# Nanobody side chains at the surface of SecB

The target is the preprotein translocase subunit SecB from Bacteroidales: MATPAAFAFKSYTFTNVEMNMGLFSDQSPLDLSFSPSGVFDPTTSSYYLSFAFTATQGEELIVKIICEAVFEFKEPLSITEIPDYFYPNSLAIVFPYVRAFVSSVTLQANIDEPILIPTLNLTGLQTILKENTQLR

The starting nanobody, numbered sequentially along its chain: EVQLVESGGGLVQPGGSLRLSCAASGFTFSDHGMSWVRQAPGKGLEWIGRISRRGKAKYNPSLQSLVTISRDNSKNTLYLQMNSLRAEDTATYYCARNDYYTRGMDYWGQGTTVTVSS

Folding the sequences together gives this model.
């Protein structure tokens, strides 16, 4: 049952920004972590994507950014009818905004160098997004 | 292939000064922060400091008065100036490249030995 479902990117918002740049240690590497999840509303055919980024050193949180994005499907569908290509494509749309925002805000903190997120292969993240997609 | 080669080590008397060099090749030097680390005989590694791509240096507070880190991006060379040397500064001195994203020390040189003795 493959239905080609067109969807549109509607909006994004950074809903949480935490920076503790004073905790940054020059002696340890940063651990960069990405945590996508989603909520699907079948009554509006809307998908709410939450993309969390953290940079940590051990147990110290240095930066946390949460971006929330809204997508709409053109046709009604159930959660099991969401096409598999949606997950990587939605992440590919949102990720550049997260990458740009993290570098911009950490640059403005003027500690030394901004935190830069590498260009990533999003293949693992699409699986995580799909597994962490819930009905509203 | 990333290569880092330290030089300038040797025997120096207490109170003396010495400048170490680290020649870098196989990567875009100006894209990376660089670190100096030392290891005294029978001891663990001691971080000396780091210099950013733009030339801003940060130091181990216990060594800050003794050392200055600088870099010359046109020569792909990192420097460590050491002054007022003491016997406890006898060590093998390593340079290391900081990863572009995580800032961790991902490639290390073979080291150059400094001996401070009368």
């Amino acid at each position: 049952m493959a239905t080609p479902a067109a969807f549109a990117f509607k909006s994004y918002t950074f809903t949480n920004v935490e920076m503790n740049m004073g905790l940054f240690s020059d002696q340890s590497p940063l651990d960069l972590s990405f945590s996508p999840s989603g909520v699907f509303d079948p009554t509006t055919s809307s998908y709410y994507l939450s993309f969390a980024f953290t940079a940590t050193q051990g147990e110290e949180l240095i930066v946390k950014i949460i971006c929330e994005a809204v997508f709409e499907f053109k046709e009604p569908l159930s959660i099991t009818e969401i096409p598999d290509y949606f997950y990587p494509n939605s992440l590919a749309i949102v990720f550049p905004y997260v990458r740009a925002f993290v570098s911009s805000v950490t640059l403005q903190a003027n500690i030394d160098e901004p935190i830069l997120i590498p260009t990533l292969n999003l293949t693992g993240l699409q699986t995580i997004l799909k597994e962490n997609t819930q009905l509203r | 292939e990333v290569q880092l080669v330290e030089s300038g080590g040797g025997l120096v008397q207490p109170g003396g000064s010495l400048r170490l060099s680290c020649a870098a090749s196989g990567f875009t030097f100006s894209d990376h922060g660089m670190s100096w680390v030392r290891q005294a005989p029978g001891k663990g590694l001691e971080w000396i400091g780091r210099i950013s791509r733009r030339g801003k240096a940060k130091y181990n507070p216990s060594l800050q008065s003794l050392v200055t880190i600088s870099r010359d991006n046109s020569k792909n060379t990192l420097y460590l100036q050491m002054n007022s040397l003491r016997a406890e500064d006898t060590a093998t001195y390593y340079c290391a490249r900081n990863d572009y994203y995580t800032r961790g020390m991902d490639y290390w040189g073979q080291g150059t030995t400094v001996t401070v003795s009368s």

Nothing here is measured in the laboratory; all structures and effects on binding are a model's predictions.

## CDR2 and CDR3 against the target's loops

Round 1 applies Ser52Thr + Tyr100Met + Gly104Arg to the nanobody, and the predicted effect is strongly positive. In CDR2, Ser52 hydrogen-bonds to target Asp112, whereas Thr52 rests against target Asp112 and Glu113. The neighbouring binder Arg53 loses its salt bridge to that glutamate. In CDR3, Met100 gives up the tyrosine's contact with target Leu116, while Arg104 lies against target Pro29, which glycine only grazed. Covering the proline ring with a long side chain may outweigh the losses, but no single change can take the credit. This variant becomes the working design.

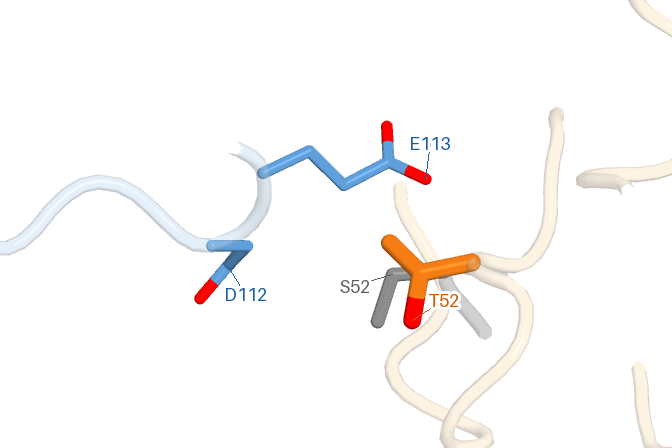
Ser52Thr beside target Asp112 and Glu113, with the old side chain gray, the new one orange and target residues blue. The close-ups each come from a single predicted structure, whose polar contacts are dashed; the discussion ignores those that don't recur across predictions.

Round 2 tries Tyr101Phe + Thr102Phe + Arg103Ile, which is predicted to impair binding severely. In the working design, Tyr101 lies on target Leu116, Ile117 and Pro118. Thr102 hydrogen-bonds backbone to backbone with target Leu30 and touches target Leu32. Arg103 packs against target Phe24 and Leu30, hydrogen-bonds to the target backbone at Glu113 and Pro114, and forms a salt bridge with that glutamate. The variant cannot be placed reliably, so its contacts are unknown. Making this whole stretch nonpolar may sacrifice both fit and polar bonding.

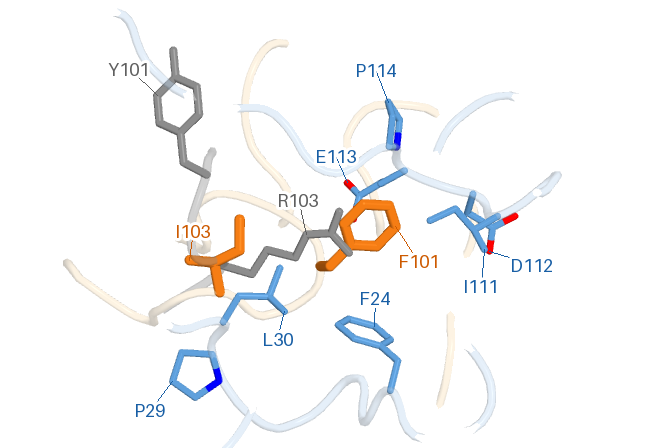
Tyr101Phe + Arg103Ile laid onto the earlier pose, near target Phe24, Leu30, Glu113 and Pro114.

In round 3, Thr52Tyr + Arg53Leu + Thr102Ile is far inferior by the score. Thr52 sits against target Asp112 and Glu113, and Arg53 just brushes the latter. The changes add bulk and remove positive charge beside these acids, while also enlarging the side chain next to target Leu32. Either could be costly, but no dependable arrangement emerges to tell them apart.

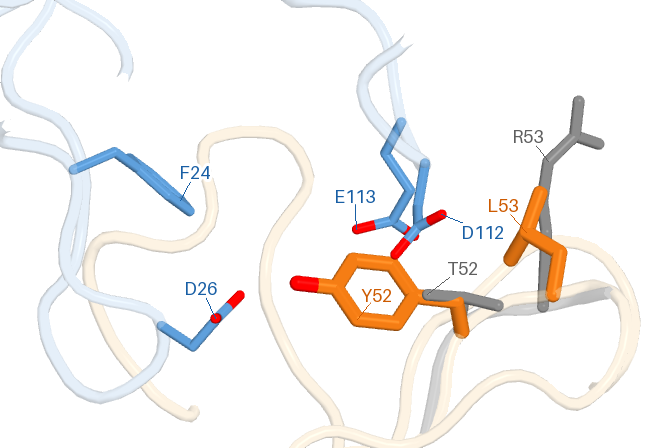
Thr52Tyr + Arg53Leu superimposed on the earlier pose, with target Phe24, Asp26, Asp112 and Glu113.

## CDR3 and the nonpolar surface

Round 4, Lys56Asn + Tyr101Gln + Arg104Met, is predicted to destabilize the complex greatly. Beforehand, Lys56 in CDR2 touches target Asp112, Tyr101 covers target Leu116 through Pro118, and Arg104 meets target Pro29. The new binding geometry is uncertain. Glutamine is plausibly a poor substitute for an aromatic ring on a nonpolar patch, and the other changes both remove positive charge.

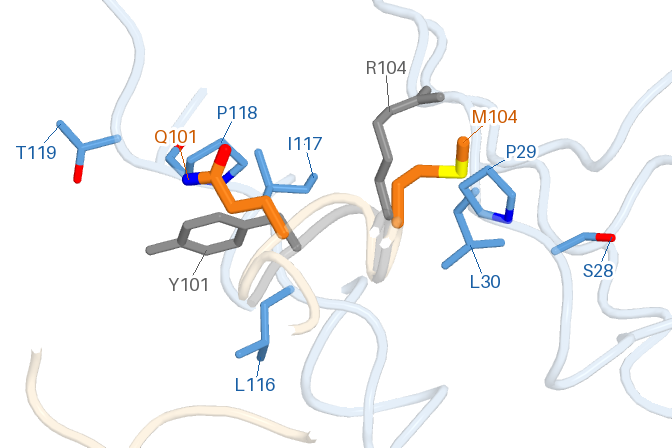
Tyr101Gln + Arg104Met overlaid on the earlier pose, near target Pro29, Leu116, Ile117 and Pro118.

For Tyr101Phe + Thr102Ser, in round 5, the predicted effect is strongly negative. Chemically little is removed: a hydroxyl from the ring on target Leu116 through Pro118, and a methyl from the threonine beside target Leu32. Even so, the model can no longer seat the nanobody with confidence. Threonine's branch might help shape the loop for its backbone bond to target Leu30, but the contacts do not reveal which loss matters.

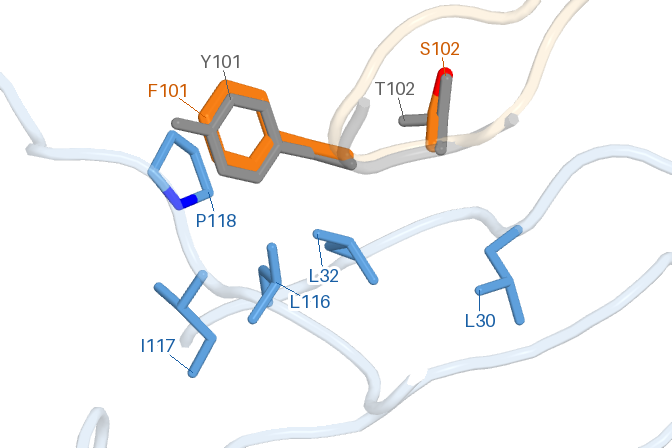
Tyr101Phe + Thr102Ser with target Leu30, Leu32 and Leu116 through Pro118.

Round 6 brings Arg50Gln + Arg103Ala + Arg104Lys and is predicted to impair binding greatly. Arg50 in CDR2 leans on target Asp26 and, like binder Arg103, pairs with target Glu113. Neither glutamine nor alanine can form such a salt bridge, and alanine offers little to target Phe24 and Leu30. Lysine at least preserves the charge at binder position 104. With no trustworthy structure for the variant, these explanations remain inferences.

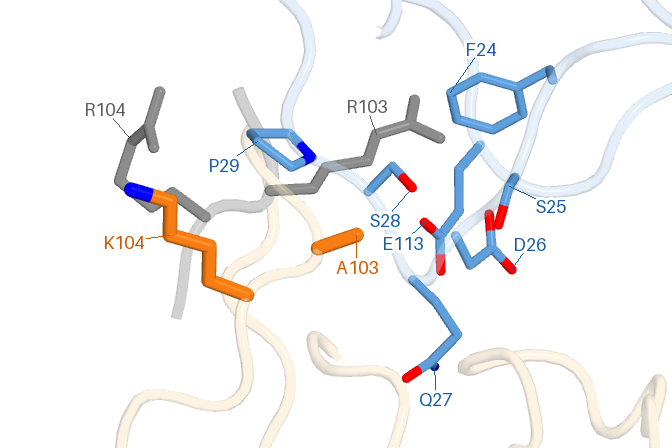
Arg103Ala + Arg104Lys with target Phe24 through Pro29 and Glu113.

Lys58Ile + Tyr101Leu + Thr102Val, in round 7, is far inferior by the score. Lys58 in CDR2 forms a salt bridge with target Asp26, which isoleucine cannot do. Leu101 lacks the flat ring that covered the target's nonpolar patch, and Val102 keeps threonine's shape without its hydroxyl. The variant's placement is unresolved, and any of these losses could contribute.

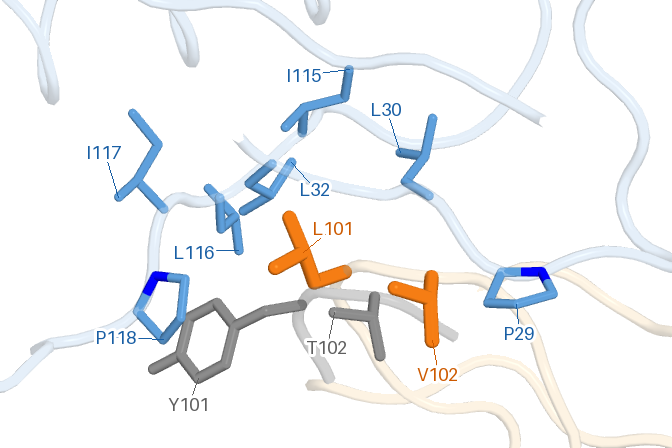
Tyr101Leu + Thr102Val near target Leu30, Leu32 and Ile115 through Pro118.

Round 8 combines Thr52Arg + Tyr101Leu + Thr102Glu, with a strongly negative predicted effect. The ring on target Leu116 through Pro118 is again removed, and a charged glutamate replaces the threonine beside nonpolar target Leu32. Because no credible complex results, the round cannot show how Arg52 behaves near target Asp112 and Glu113.

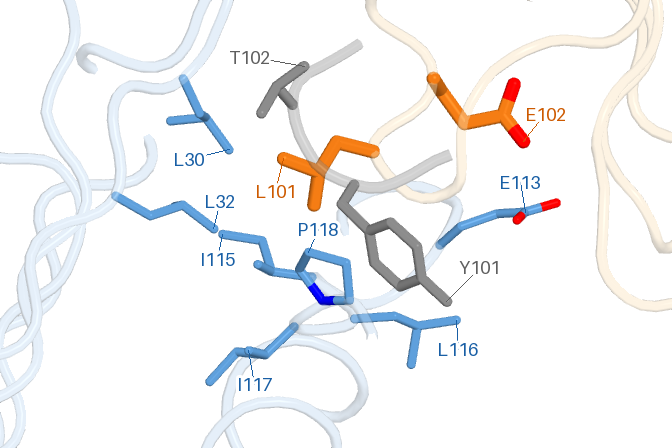
Tyr101Leu + Thr102Glu near target Leu30, Leu32, Glu113 and Leu116 through Pro118.

In round 9, Tyr101Leu + Arg103Trp + Arg104Val is predicted to destabilize the complex severely. Tryptophan cannot reproduce the full polar network of Arg103 with target Glu113 and Pro114, and valine has less reach toward target Pro29. The new contacts cannot be read with confidence. Every replacement of binder Tyr101 so far fares badly, although always in the company of other changes.

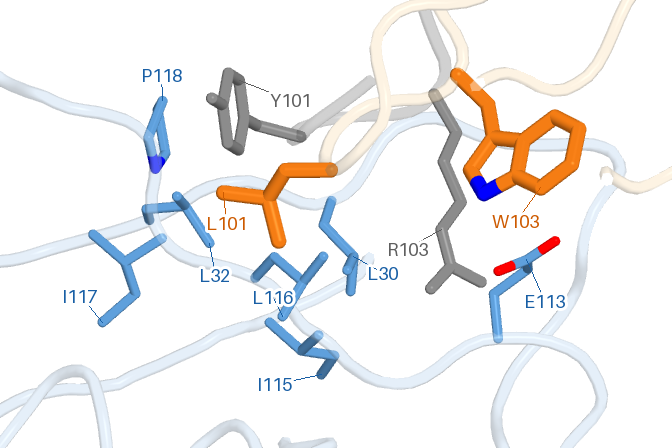
Tyr101Leu + Arg103Trp with target Leu30, Leu32, Glu113 and Ile115 through Pro118.

## The acidic residues and neighbouring Phe24 of the target

Round 10 makes Arg50Gly + Arg104Ala, and the result is far inferior by the score. Gly50 has no lasting contact with the target, whereas arginine touched target Asp26 and paired with target Glu113. Ala104 still rests on target Pro29. The contacts therefore point toward the loss of Arg50, though shortening residue 104 may also cost something.

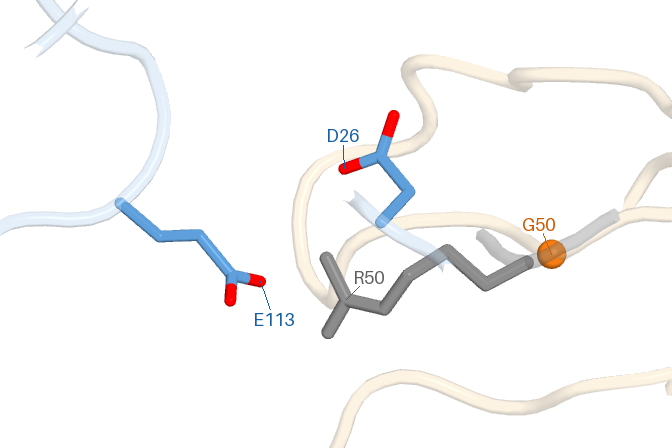
Arg50Gly beside target Asp26 and Glu113.

Round 11 combines Thr52Arg + Arg103Tyr, which is predicted to improve binding. Arg52 keeps threonine's packing against target Asp112 and Glu113, and adds salt bridges to target Asp26 and Asp112 and a hydrogen bond to the backbone of target Ile111. Tyr103 stays on target Phe24 and Leu30 but gives up arginine's polar bonds, and binder Lys58 loses its salt bridge to target Asp26.

A plausible reading is a division of labour, with CDR2 taking over the charge pairing while an aromatic ring serves the nonpolar surface. Both changes are carried into the working design.

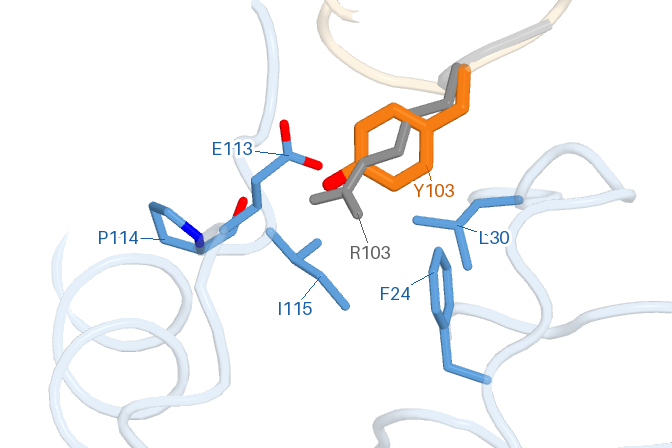
Arg103Tyr among target Phe24, Leu30, Glu113, Pro114 and Ile115.

Against this working design, round 12's Arg52Thr + Lys58Tyr + Thr102Tyr has a strongly negative predicted effect. Threonine cannot sustain the salt bridges of Arg52, and tyrosine removes the positive charge that Lys58 holds beside target Asp26. Tyr102 may also be too large for the site by target Leu30 and Leu32, but the geometry is too uncertain to confirm crowding.

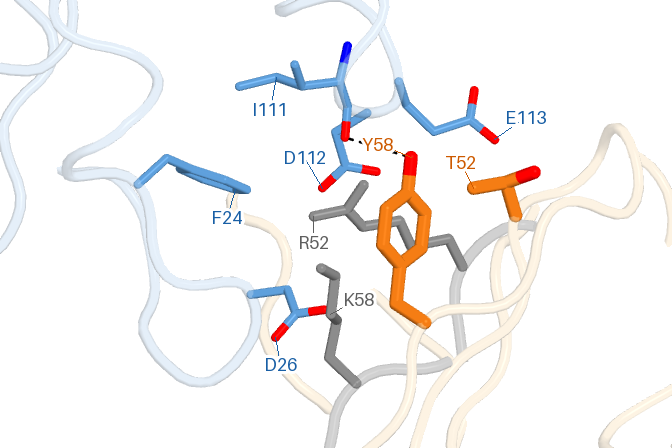
Arg52Thr + Lys58Tyr near target Asp26, Ile111, Asp112 and Glu113.

Round 13, Gly33Ser + Arg52Thr + Thr102Tyr, is predicted to impair binding severely. Gly33 in CDR1 makes no persistent target contact, and the variant finds no convincing position. The changes shared with round 12 are the likelier causes, since they affect the bonds to the target's acids and the residue paired with target Leu30.

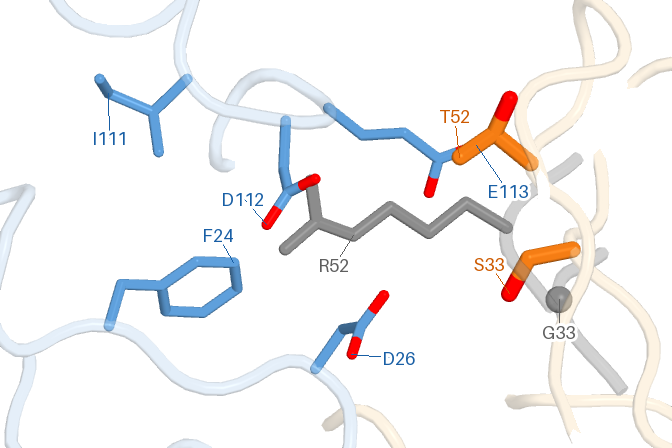
Arg52Thr + Gly33Ser with target Phe24, Asp26 and Ile111 through Glu113.

## Around target Pro29 and Glu113

With Tyr103Phe + Arg104Gly, round 14 is far inferior by the score. Phe103 retains the ring's contacts with target Phe24 and Leu30 and also touches target Glu113. Gly104, however, hardly reaches target Pro29, where arginine packed. Lost packing or a floppier loop at binder position 104 would agree with round 1, although the missing tyrosine hydroxyl cannot be excluded.

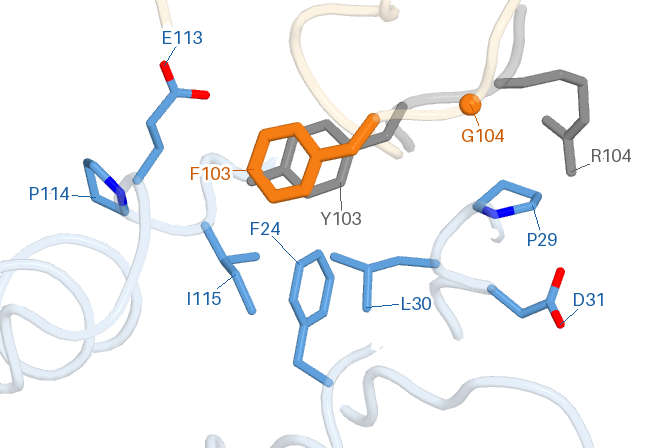
Tyr103Phe + Arg104Gly near target Phe24, Pro29, Leu30 and Glu113.

Round 15 tries Arg52Tyr + Tyr103Arg, and the predicted effect is negative. Tyr52 hydrogen-bonds to target Asp26 and lies against target Asp112 and Glu113, but cannot form salt bridges. Arg103 regains hydrogen bonds to the target backbone at Glu113 and Pro114, keeping target Leu30 but leaving target Phe24. Binder Lys58 now pairs with target Asp26 and Asp112, while binder Arg50 loses hold of target Asp26. The rearranged network apparently compensates only in part.

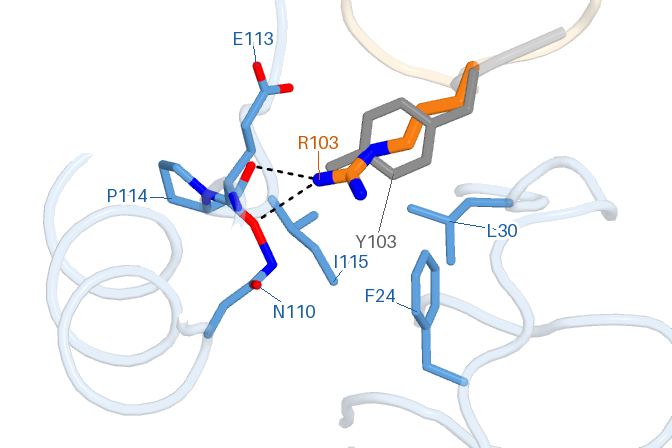
Tyr103Arg with target Phe24, Leu30, Asn110, Glu113 and Pro114.

In round 16, Arg52Thr + Asp99Glu is predicted to destabilize the complex greatly. Asp99 in CDR3 has no stable target contact, and the variant cannot be positioned reliably. With tyrosine at 103, removing Arg52 leaves neither site with an arginine for the target's acids, as in rounds 12 and 13. An indirect effect of Glu99 on loop shape is also possible.

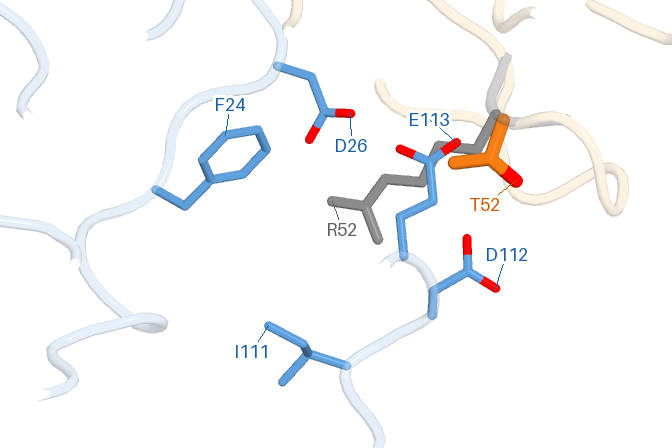
Arg52Thr laid onto the earlier pose, near target Asp26, Ile111, Asp112 and Glu113.

Round 17, His32Tyr + Arg52Thr + Tyr103Arg, is inferior by the score. Position 32 in CDR1 makes no sustained target contact with either side chain. Thr52 keeps only packing against target Glu113, and binder Arg53 loses its backbone hydrogen bond to that residue. Arg103 leaves target Phe24, but pairs with target Glu113 and bonds to the target backbone there and at Pro114. Binder Lys58 also picks up salt bridges to target Asp26 and Asp112. These recovered bonds may explain why the loss is milder than in round 16.

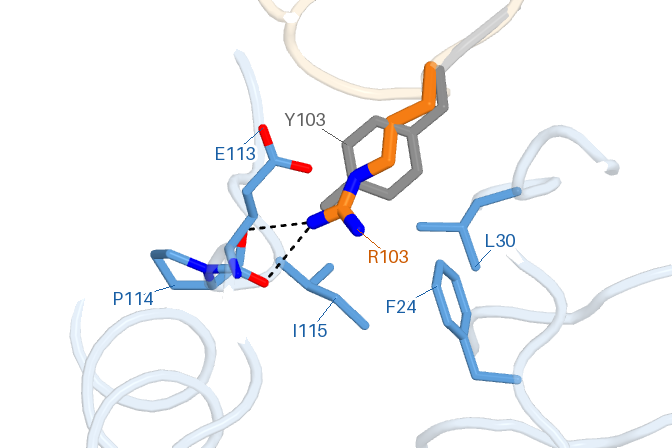
Tyr103Arg beside target Phe24, Leu30 and Glu113 through Ile115.

## The whole interface

The best design overall comes from round 11 and differs from the start by Ser52Arg + Tyr100Met + Arg103Tyr + Gly104Arg. It is far superior to the start by the score, and its interface is predicted with moderate confidence.

Its sequence: EVQLVESGGGLVQPGGSLRLSCAASGFTFSDHGMSWVRQAPGKGLEWIGRIRRRGKAKYNPSLQSLVTISRDNSKNTLYLQMNSLRAEDTATYYCARNDMYTYRMDYWGQGTTVTVSS

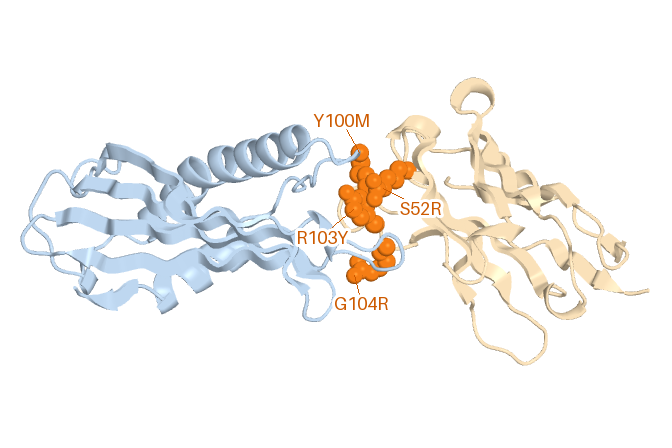
The final complex, with the target pale blue, the binder pale orange and side chains that differ from the start as orange spheres.

The predictions favor a positively charged CDR2 facing target Asp26, Asp112 and Glu113. Binder Arg50 and Arg52 supply the salt bridges, supported by Arg53, Lys56 and Lys58, while framework Trp47 rests on target Asp26 and Gln27.

In CDR3 they favor aromatic Tyr101 over target Leu116 through Pro118, compact Thr102 beside target Leu30 and Leu32, and long Arg104 against target Pro29. Tyrosine at binder position 103 suits target Phe24 and Leu30 when Arg52 accompanies it.

Since every round combines changes, these preferences are inferred from groups. They argue against stripping positive charge from CDR2, cutting binder residue 104 down to a small side chain, or disturbing the Tyr101 and Thr102 pair, even conservatively.